A minibinder against a Clostridium CarD family regulator

A tryptophan on a lysine-rich helix is the landmark of this site on a CarD family transcriptional regulator from Clostridium. A serine and a tyrosine share its helix, with an arginine and a proline-containing loop nearby.

Target sequence: MVINEQKVFVPNYGAGIMTKVEDSKSYDVNKKYVNIFILIDNINLYIPEDRLLDYRIRNITSKENLDKAFDIIKSKPQTIEKKWSKRYKKNNDKIKEGDFFQMCEVIRDLYYLKSKGTIPPGERRILDKVENMVGSEIALLLGIKIEAALGEIRKLGK

Starting binder, 79 residues: NLEELSNEEIFRKVGLKESIIKELKAKGGVFDKESVYLVGEKALESEDKKLVISLLKQVKKKAPQYKDLVDDTIETIEE

The predicted pose of the binder on its target:
């Protein structure tokens, strides 16, 4: 029998597979936990089930959203904040919020800036982080490896 | 009147990981372009705005060649 597994996205961590923990020896019977296996780092998060909303854990996006996501990433941004500090803070805040389309906008903006020249090291780290987060979500959605999903995303930045 | 911190104390108080601090110390523990960016990134992420602005003012005093970058970071935090 297949164990009920739920595909989720965890802000700051990426996409993962959530399963209910059924170990009764050490746990309060009235308090249930989940385990979330995070694809990017191969780590396990052990979280009380009633705290999932507090961590803003959500279901992964739907396949219908992929065309829009790719259109966002390959599009030209309408506006780009010119000051590094404001851009860094705004993009980091979008990653912390973890909205699928907002993260695609971060990728779009940083690809555009990279195409115009160099970007500061911190923004290169942000780009790498958000590529992996979005890539892990797409990989889990399509049942492909993260590297394949990253490859598809990075093609859009050209 | 102001308590002046060492560079390493600033790195630690702004929230840099010990592994990063160790790497910065191996390079001399100074404020160069890379380390000023790293401090600025942590300051922009911090919940303790008052502390990190105080730390950034010390960075500006210790590394005035980066004053524009530091002032820009402080402005963003204060906004």
């Amino acid at each position: 029998m297949v164990i009920n597994e739920q595909k989720v996205f965890v802000p700051n961590y990426g996409a993962g597979i959530m399963t209910k923990v059924e170990d009764s020896k050490s746990y309060d019977v009235n308090k249930k936990y989940v385990n979330i296996f995070i694809l990017i780092d191969n780590i396990n998060l052990y979280i009380p089930e009633d705290r999932l909303l507090d961590y803003r854990i959500r279901n992964i996006t739907s396949k219908e959203n992929l065309d829009k996501a790719f259109d966002i990433i390959k599009s030209k941004p309408q506006t780009i904040e010119k000051k590094w500090s404001k851009r860094y803070k705004k993009n980091n805040d979008k990653i912390k919020e973890g909205d699928f389309f907002q993260m695609c906008e971060v990728i779009r903006d940083l690809y555009y800036l990279k195409s115009k020249g160099t970007i500061p090291p911190g923004e290169r780290r942000i780009l790498d982080k958000v590529e992996n987060m979005v890539g892990s979500e797409i990989a889990l959605l399509l049942g492909i490896k993260i590297e394949a999903a990253l490859g598809e995303i990075r093609k859009l930045g050209k | 009147n102001l308590e002046e911190l060492s560079n390493e104390e600033i790195f630690r108080k702004v929230g840099l990981k010990e592994s990063i601090i160790k790497e910065l110390k191996a390079k001399g523990g100074v404020f160069d372009k890379e380390s000023v960016y790293l401090v600025g990134e942590k300051a922009l992420e911090s919940e303790d705005k008052k502390l990190v602005i105080s730390l950034l003012k010390q960075v500006k005093k210790k590394a005035p060649q980066y004053k524009d970058l530091v002032d820009d970071t402080i402005e963003t935090i204060e906004e």

The structures here are computer predictions, and every outcome is calculated from their interfaces rather than measured. All mutations are in the binder, and residues numbered 83 or higher belong to the target. Each mutant is compared with the parent sequence, the best design up to that point.

At the start, binder helix 3 sets Y37, E41 and L44 against the target's tryptophan, W84, while E41 and E45 make polar contacts nearby. Helix 5 adds L69 at W84 and T76 at S85. Its D72 and E75 pair with K83, and E79, in the loop beyond, pairs with K86.

The first mutant combines E to S at position 45 with E to T at position 75, and predicted affinity decreases sharply. E45 had hydrogen bonded to Y88, and E75 had formed a salt bridge with K83. Both replacements are shorter and uncharged, but the mutant cannot be placed reliably on the target, so their contacts and separate effects are unknown.

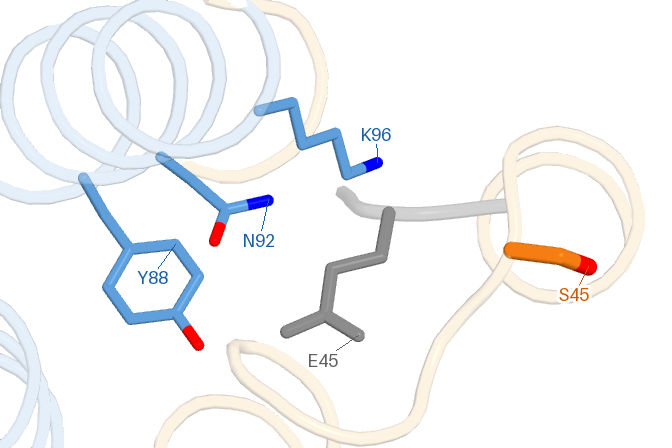
E to S at position 45, overlaid on the parent's pose near Y88, N92 and K96, with the old side chain gray, the new one orange and target residues blue. Each close-up shows one of several predicted models, with close polar atoms joined by dashes; the discussion ignores those that don't recur across predictions.

Y to E at position 37, together with D to E at position 72, leaves predicted affinity about level. Y37 had rested on W84 and P120, whereas E37 only grazes W84, and E41 loses its hydrogen bond to the G122 backbone. E72 gives up the K83 salt bridge but hydrogen bonds to S85 and the backbone of W84 and S85, which may offset the losses. The parent sequence stays.

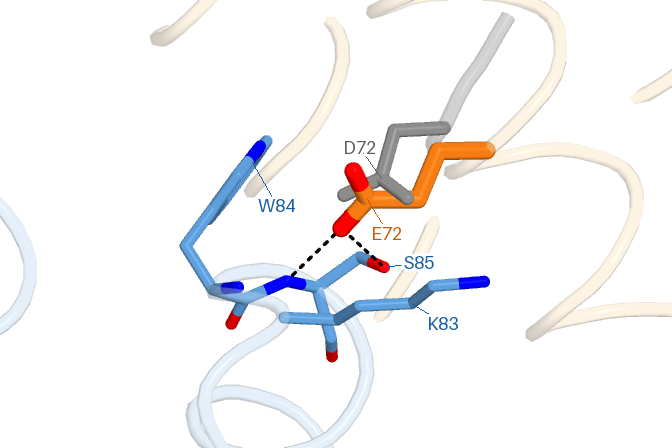
D to E at position 72, beside K83, W84 and S85.

E to D at position 41 is predicted to impair binding severely. In helix 3, the glutamate lies against W84 and Y88, hydrogen bonds to the G122 backbone and forms a salt bridge with R125. No dependable complex emerges with aspartate, which keeps the charge but, being one carbon shorter, probably cannot span these partners.

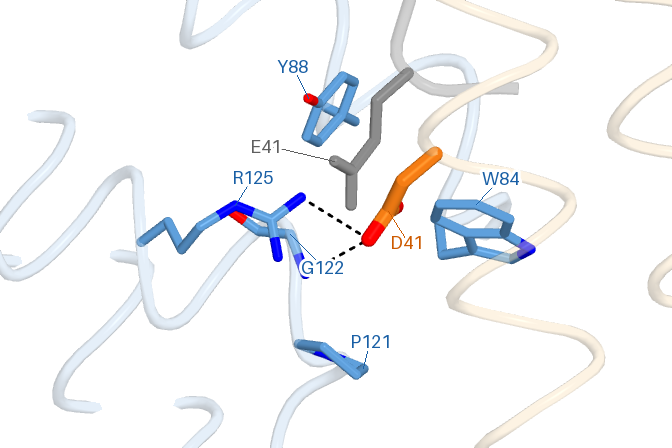
E to D at position 41, among W84, Y88, G122 and R125.

L to F at position 38 makes no appreciable difference to the score. This helix 3 leucine only brushes R125, while the phenylalanine packs against it. Aromatic rings often lie well on arginine, but the added contact apparently counts for little, and the mutation is not kept.

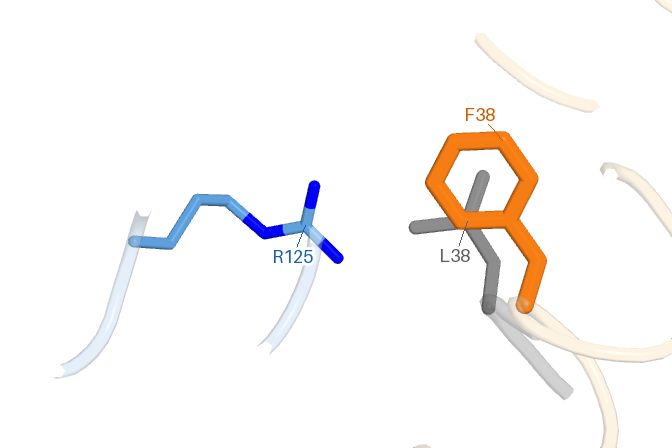
L to F at position 38, next to R125.

G to A at position 40, with E to F at position 45, is computed to be favorable. Glycine had hardly reached W84, and alanine now rests against it, while also generally suiting a helix better. F45 trades the hydrogen bond to Y88 for packing along Y88, K89 and N92, and D72 gains a hydrogen bond to the S85 backbone. Either mutation could be responsible, and both enter the parent sequence.

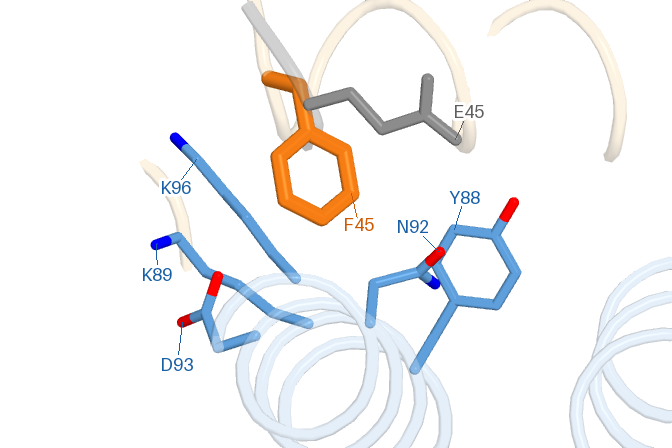
E to F at position 45, with Y88, K89 and N92.

Pairing L to A at position 69 with E to H at position 79 is predicted to diminish binding greatly. L69 had covered part of W84 from helix 5, and E79 had paired with K86. Neither replacement keeps a stable contact with the target, so lost packing, lost charge or both may be the cause.

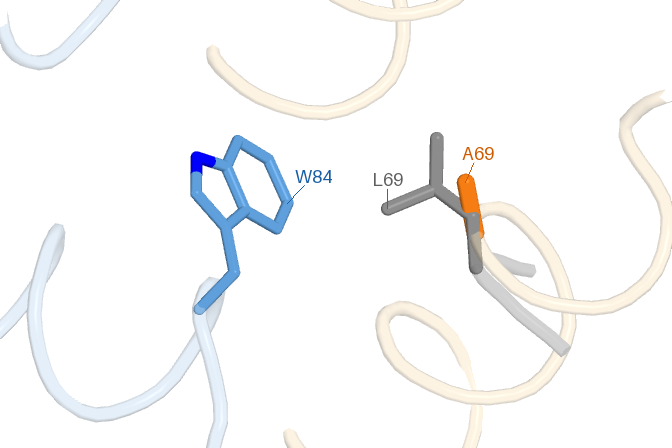
L to A at position 69, near W84.

With L to Y at position 38 and E to D at position 75, predicted affinity holds roughly steady. Tyrosine lies on R125 as phenylalanine did, while the shorter D75 loses the salt bridge and scarcely reaches K83. That bridge seems dispensable, unless the new packing compensates. Neither mutation is carried forward.

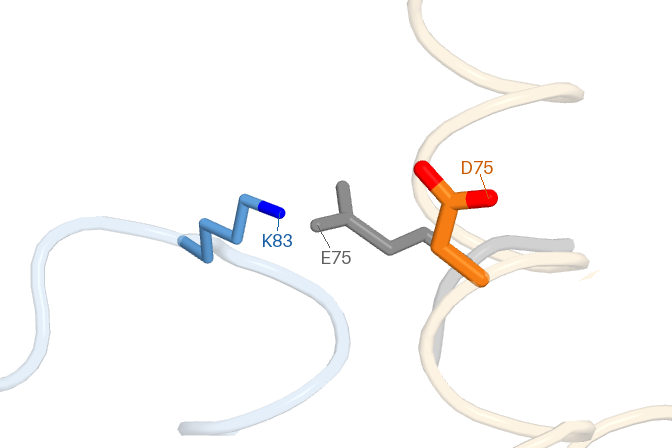
E to D at position 75, near K83.

F to Q at position 45 scores about the same as the parent sequence. Glutamine stays against Y88 but lets go of K89 and N92. Elsewhere T76 picks up K89, while Y37 leaves P120, and E41 and D72 lose hydrogen bonds to the target backbone. The ring thus appears optional, hinting that A40 contributed to the earlier gain. F45 remains.

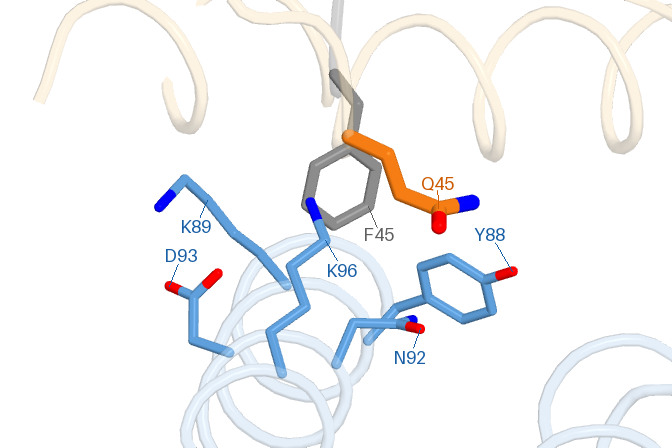
F to Q at position 45, with Y88, K89 and N92.

E to M at position 41 is computed to be strongly unfavorable. Methionine still packs against W84 and Y88 and touches G122, but the G122 hydrogen bond and R125 salt bridge are gone. Taken with the aspartate result, this suggests that the position needs both length and a carboxylate.

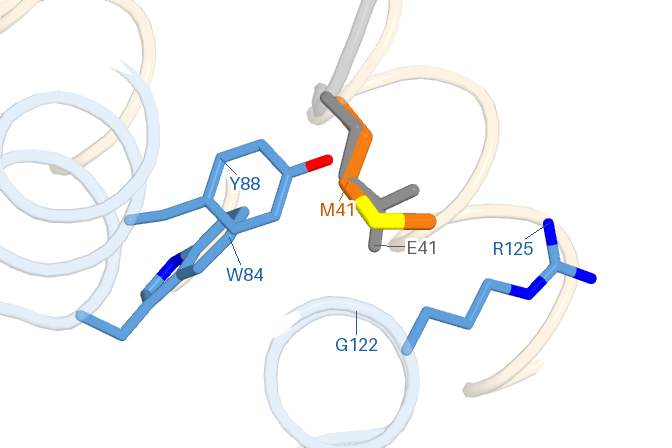
E to M at position 41, among W84, Y88, G122 and R125.

The mutant with Y to Q at position 37 and E to Q at position 79 is far inferior by the score. Q37 keeps W84 but loses the tyrosine's contact with P120 and P121, and E41 loses its bond to G122. Q79 holds K86 by a hydrogen bond in place of a salt bridge. Since Y37 was replaced earlier without a net cost, suspicion leans toward the lost charge, though neither mutation is isolated.

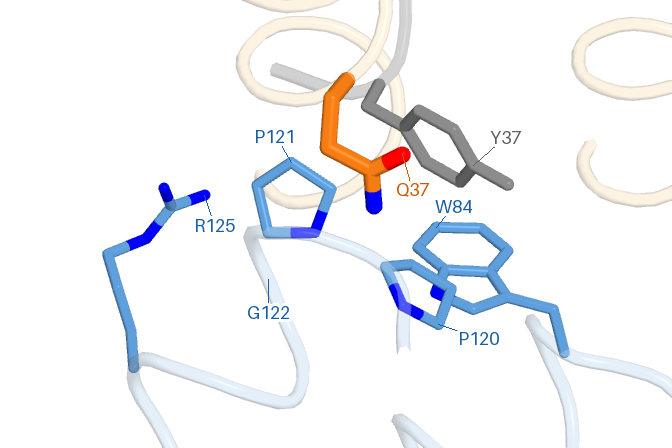
Y to Q at position 37, beside W84, P120 and P121.

When E to D at position 41 is combined with E to Q at position 75, predicted affinity decreases steeply. D41 hydrogen bonds to and packs against Y88, but misses W84, G122 and R125. Q75 reduces the K83 salt bridge to a hydrogen bond, and D72 loses hydrogen bonds to S85. Given its earlier result alone, the short aspartate could be explanation enough.

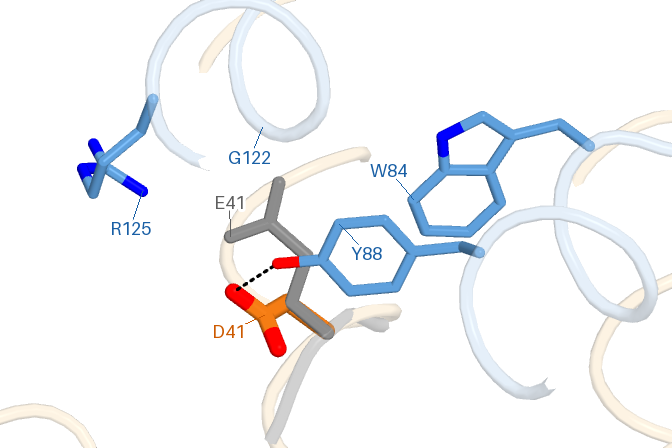
E to D at position 41, with W84, Y88, G122 and R125.

T to R at position 73 is predicted to impair binding heavily. This helix 5 threonine makes only glancing contact with W84 and S85, and the mutant yields no trustworthy pose. A long, positive side chain may be too bulky here, or unwelcome near the target's lysines.

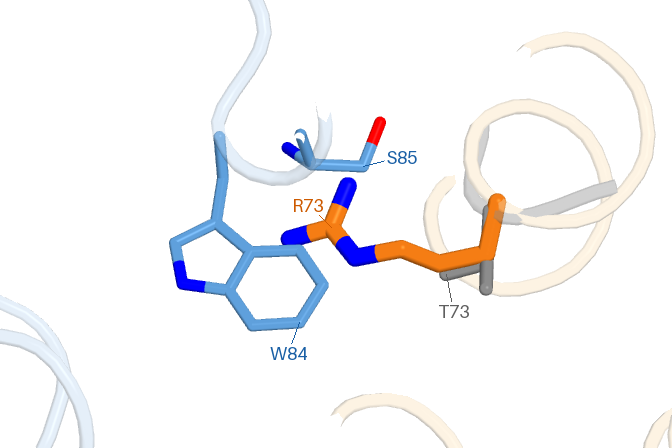
T to R at position 73, overlaid on the parent's pose near W84 and S85.

D to K at position 72 brings a large decrease in predicted affinity. The lysine keeps the main-chain hydrogen bond to S85 but loses the aspartate's other bonds to that residue, and it lies against K83. Like charges side by side probably add to the cost, which a new salt bridge from E79 to K83 does not make up.

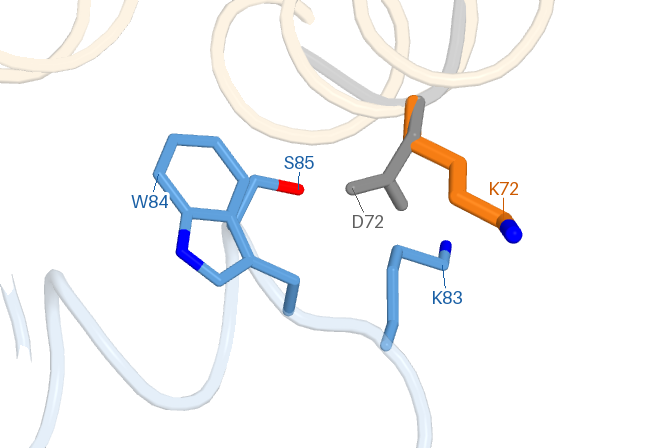
D to K at position 72, beside K83, W84 and S85.

L to I at position 44 is predicted to boost binding. Isoleucine keeps this helix 3 position's packing on W84 and S85 and adds K89. On helix 5, D72 exchanges hydrogen bonds to S85 for a salt bridge with K83, E75 pairs with K86, and T76 meets K89. Branching nearer the backbone may seat both helices better. I44 joins the parent sequence.

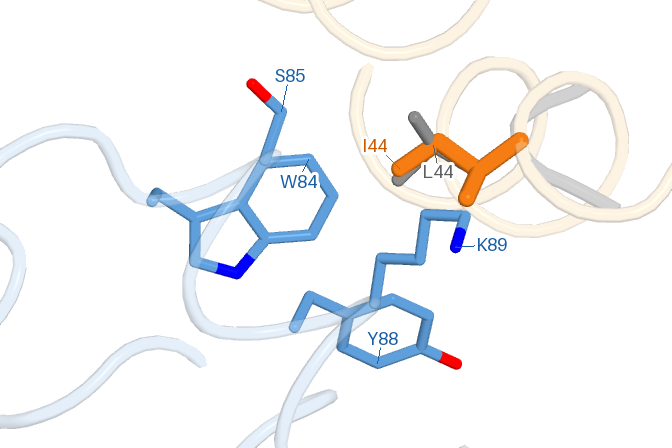
L to I at position 44, with W84, S85, Y88 and K89.

A to E at position 40, alongside E to Q at position 41, is computed to be highly unfavorable. E40 still touches W84, though it puts a charge against the ring. Q41 keeps W84 and Y88 and hydrogen bonds to the G122 backbone, but forms no salt bridge with R125. The D72–K83, E75–K86 and T76–K89 contacts also disappear. The result fits a need for charge at position 41, though E40 may share the blame.

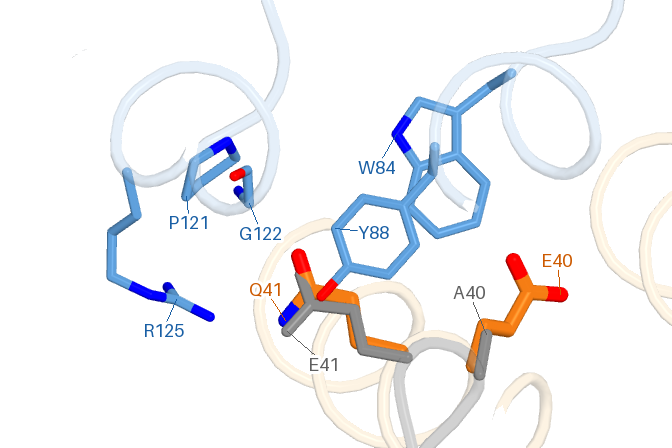
A to E at position 40 and E to Q at position 41, with W84, Y88, G122 and R125.

After L to Y at position 69, predicted affinity decreases markedly. Leucine packs on W84, but the larger tyrosine finds no lasting contact with the target. Alanine also lost this contact, so the space seems to suit a medium-sized aliphatic side chain.

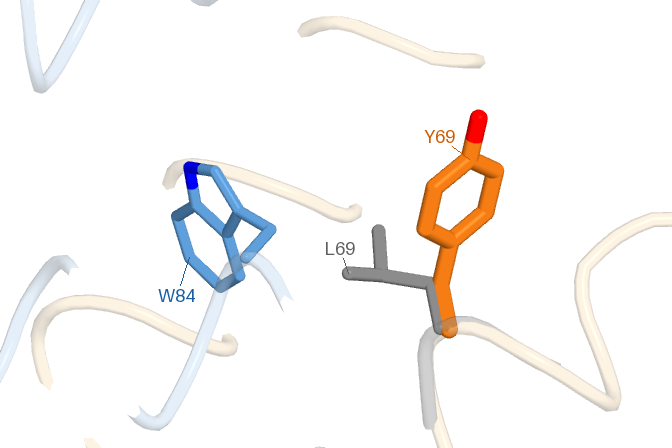
L to Y at position 69, near W84.

I to Y at position 44 is much inferior by the score. Tyrosine leaves W84, S85 and K89 and lies against Y88 instead, while neighboring F45 loses K89 and N92. The ring is probably too large for the space isoleucine fills.

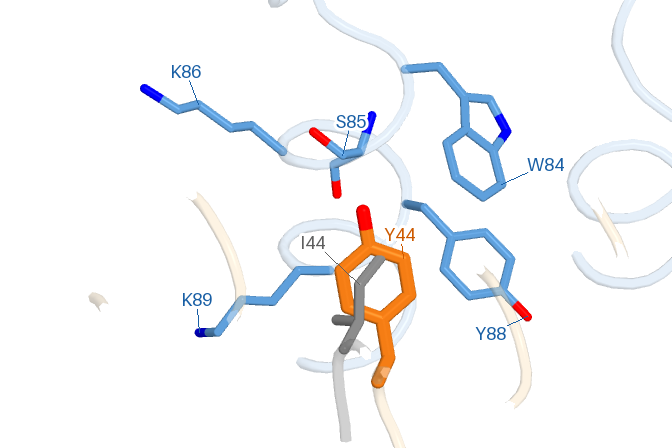
I to Y at position 44, with W84, S85, Y88 and K89.

E to D at position 79 is computed to be essentially neutral. Aspartate preserves the salt bridge with K86, perhaps because a loop can adjust to a shorter side chain. The parent sequence keeps E79.

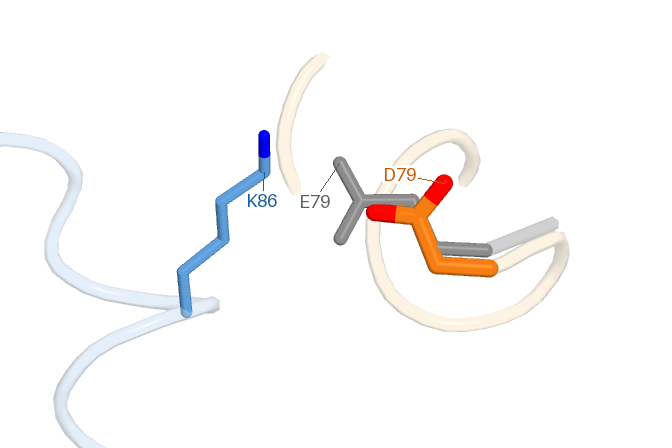
E to D at position 79, next to K86.

I to F at position 44, with E to Q at position 79, is predicted to diminish binding substantially. F44 retains W84, S85 and K89 and adds Y88, so its own contacts do not explain the drop. However, F45 loses K89, Q79 only skims K86, and E75 loses its K86 salt bridge. Crowding by the ring and the missing charge are both plausible causes.

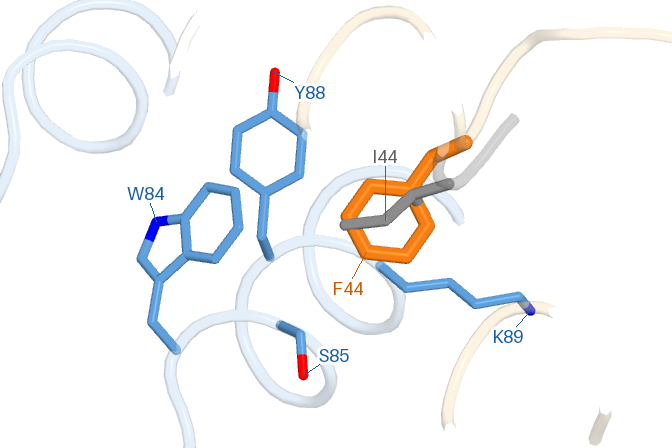
I to F at position 44, with W84, S85, Y88 and K89.

The best design overall carries G to A at position 40, L to I at position 44 and E to F at position 45. It is far superior to the start by the score, and its interface is predicted with confidence.

Final sequence: NLEELSNEEIFRKVGLKESIIKELKAKGGVFDKESVYLVAEKAIFSEDKKLVISLLKQVKKKAPQYKDLVDDTIETIEE

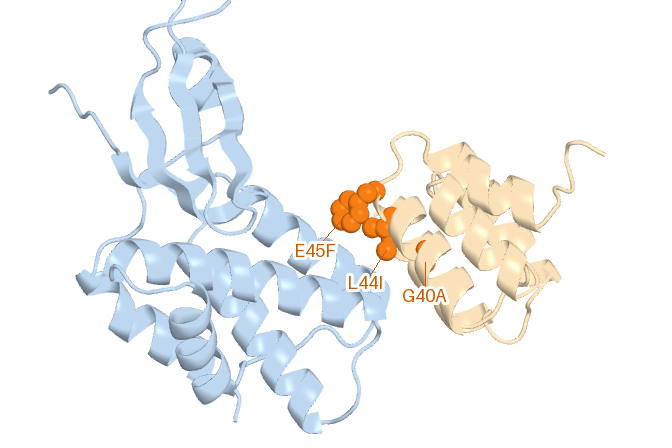
The whole final complex, with the target pale blue, the binder pale orange and the side chains that differ from the start as orange spheres.

The predictions favor close, modestly sized nonpolar packing around the target's W84, from binder A40, I44 and L69, with Y37 alongside. They disfavor aromatic rings at positions 44 and 69, where tyrosine is costly even on its own. Position 41 wants glutamate, which has both the reach and the charge to cross W84 and Y88 and pair with R125. Position 45 accepts phenylalanine or glutamine against Y88, and rings at position 38 bring no clear gain.

Facing K83 and K86, the predictions favor acids at binder positions 72, 75 and 79, with some freedom in length, while T76 holds S85. Every mutant that removes the acid at position 79 scores much worse, although each carries a second mutation. Positive side chains, as tried at positions 72 and 73, are best avoided beside this lysine-rich helix.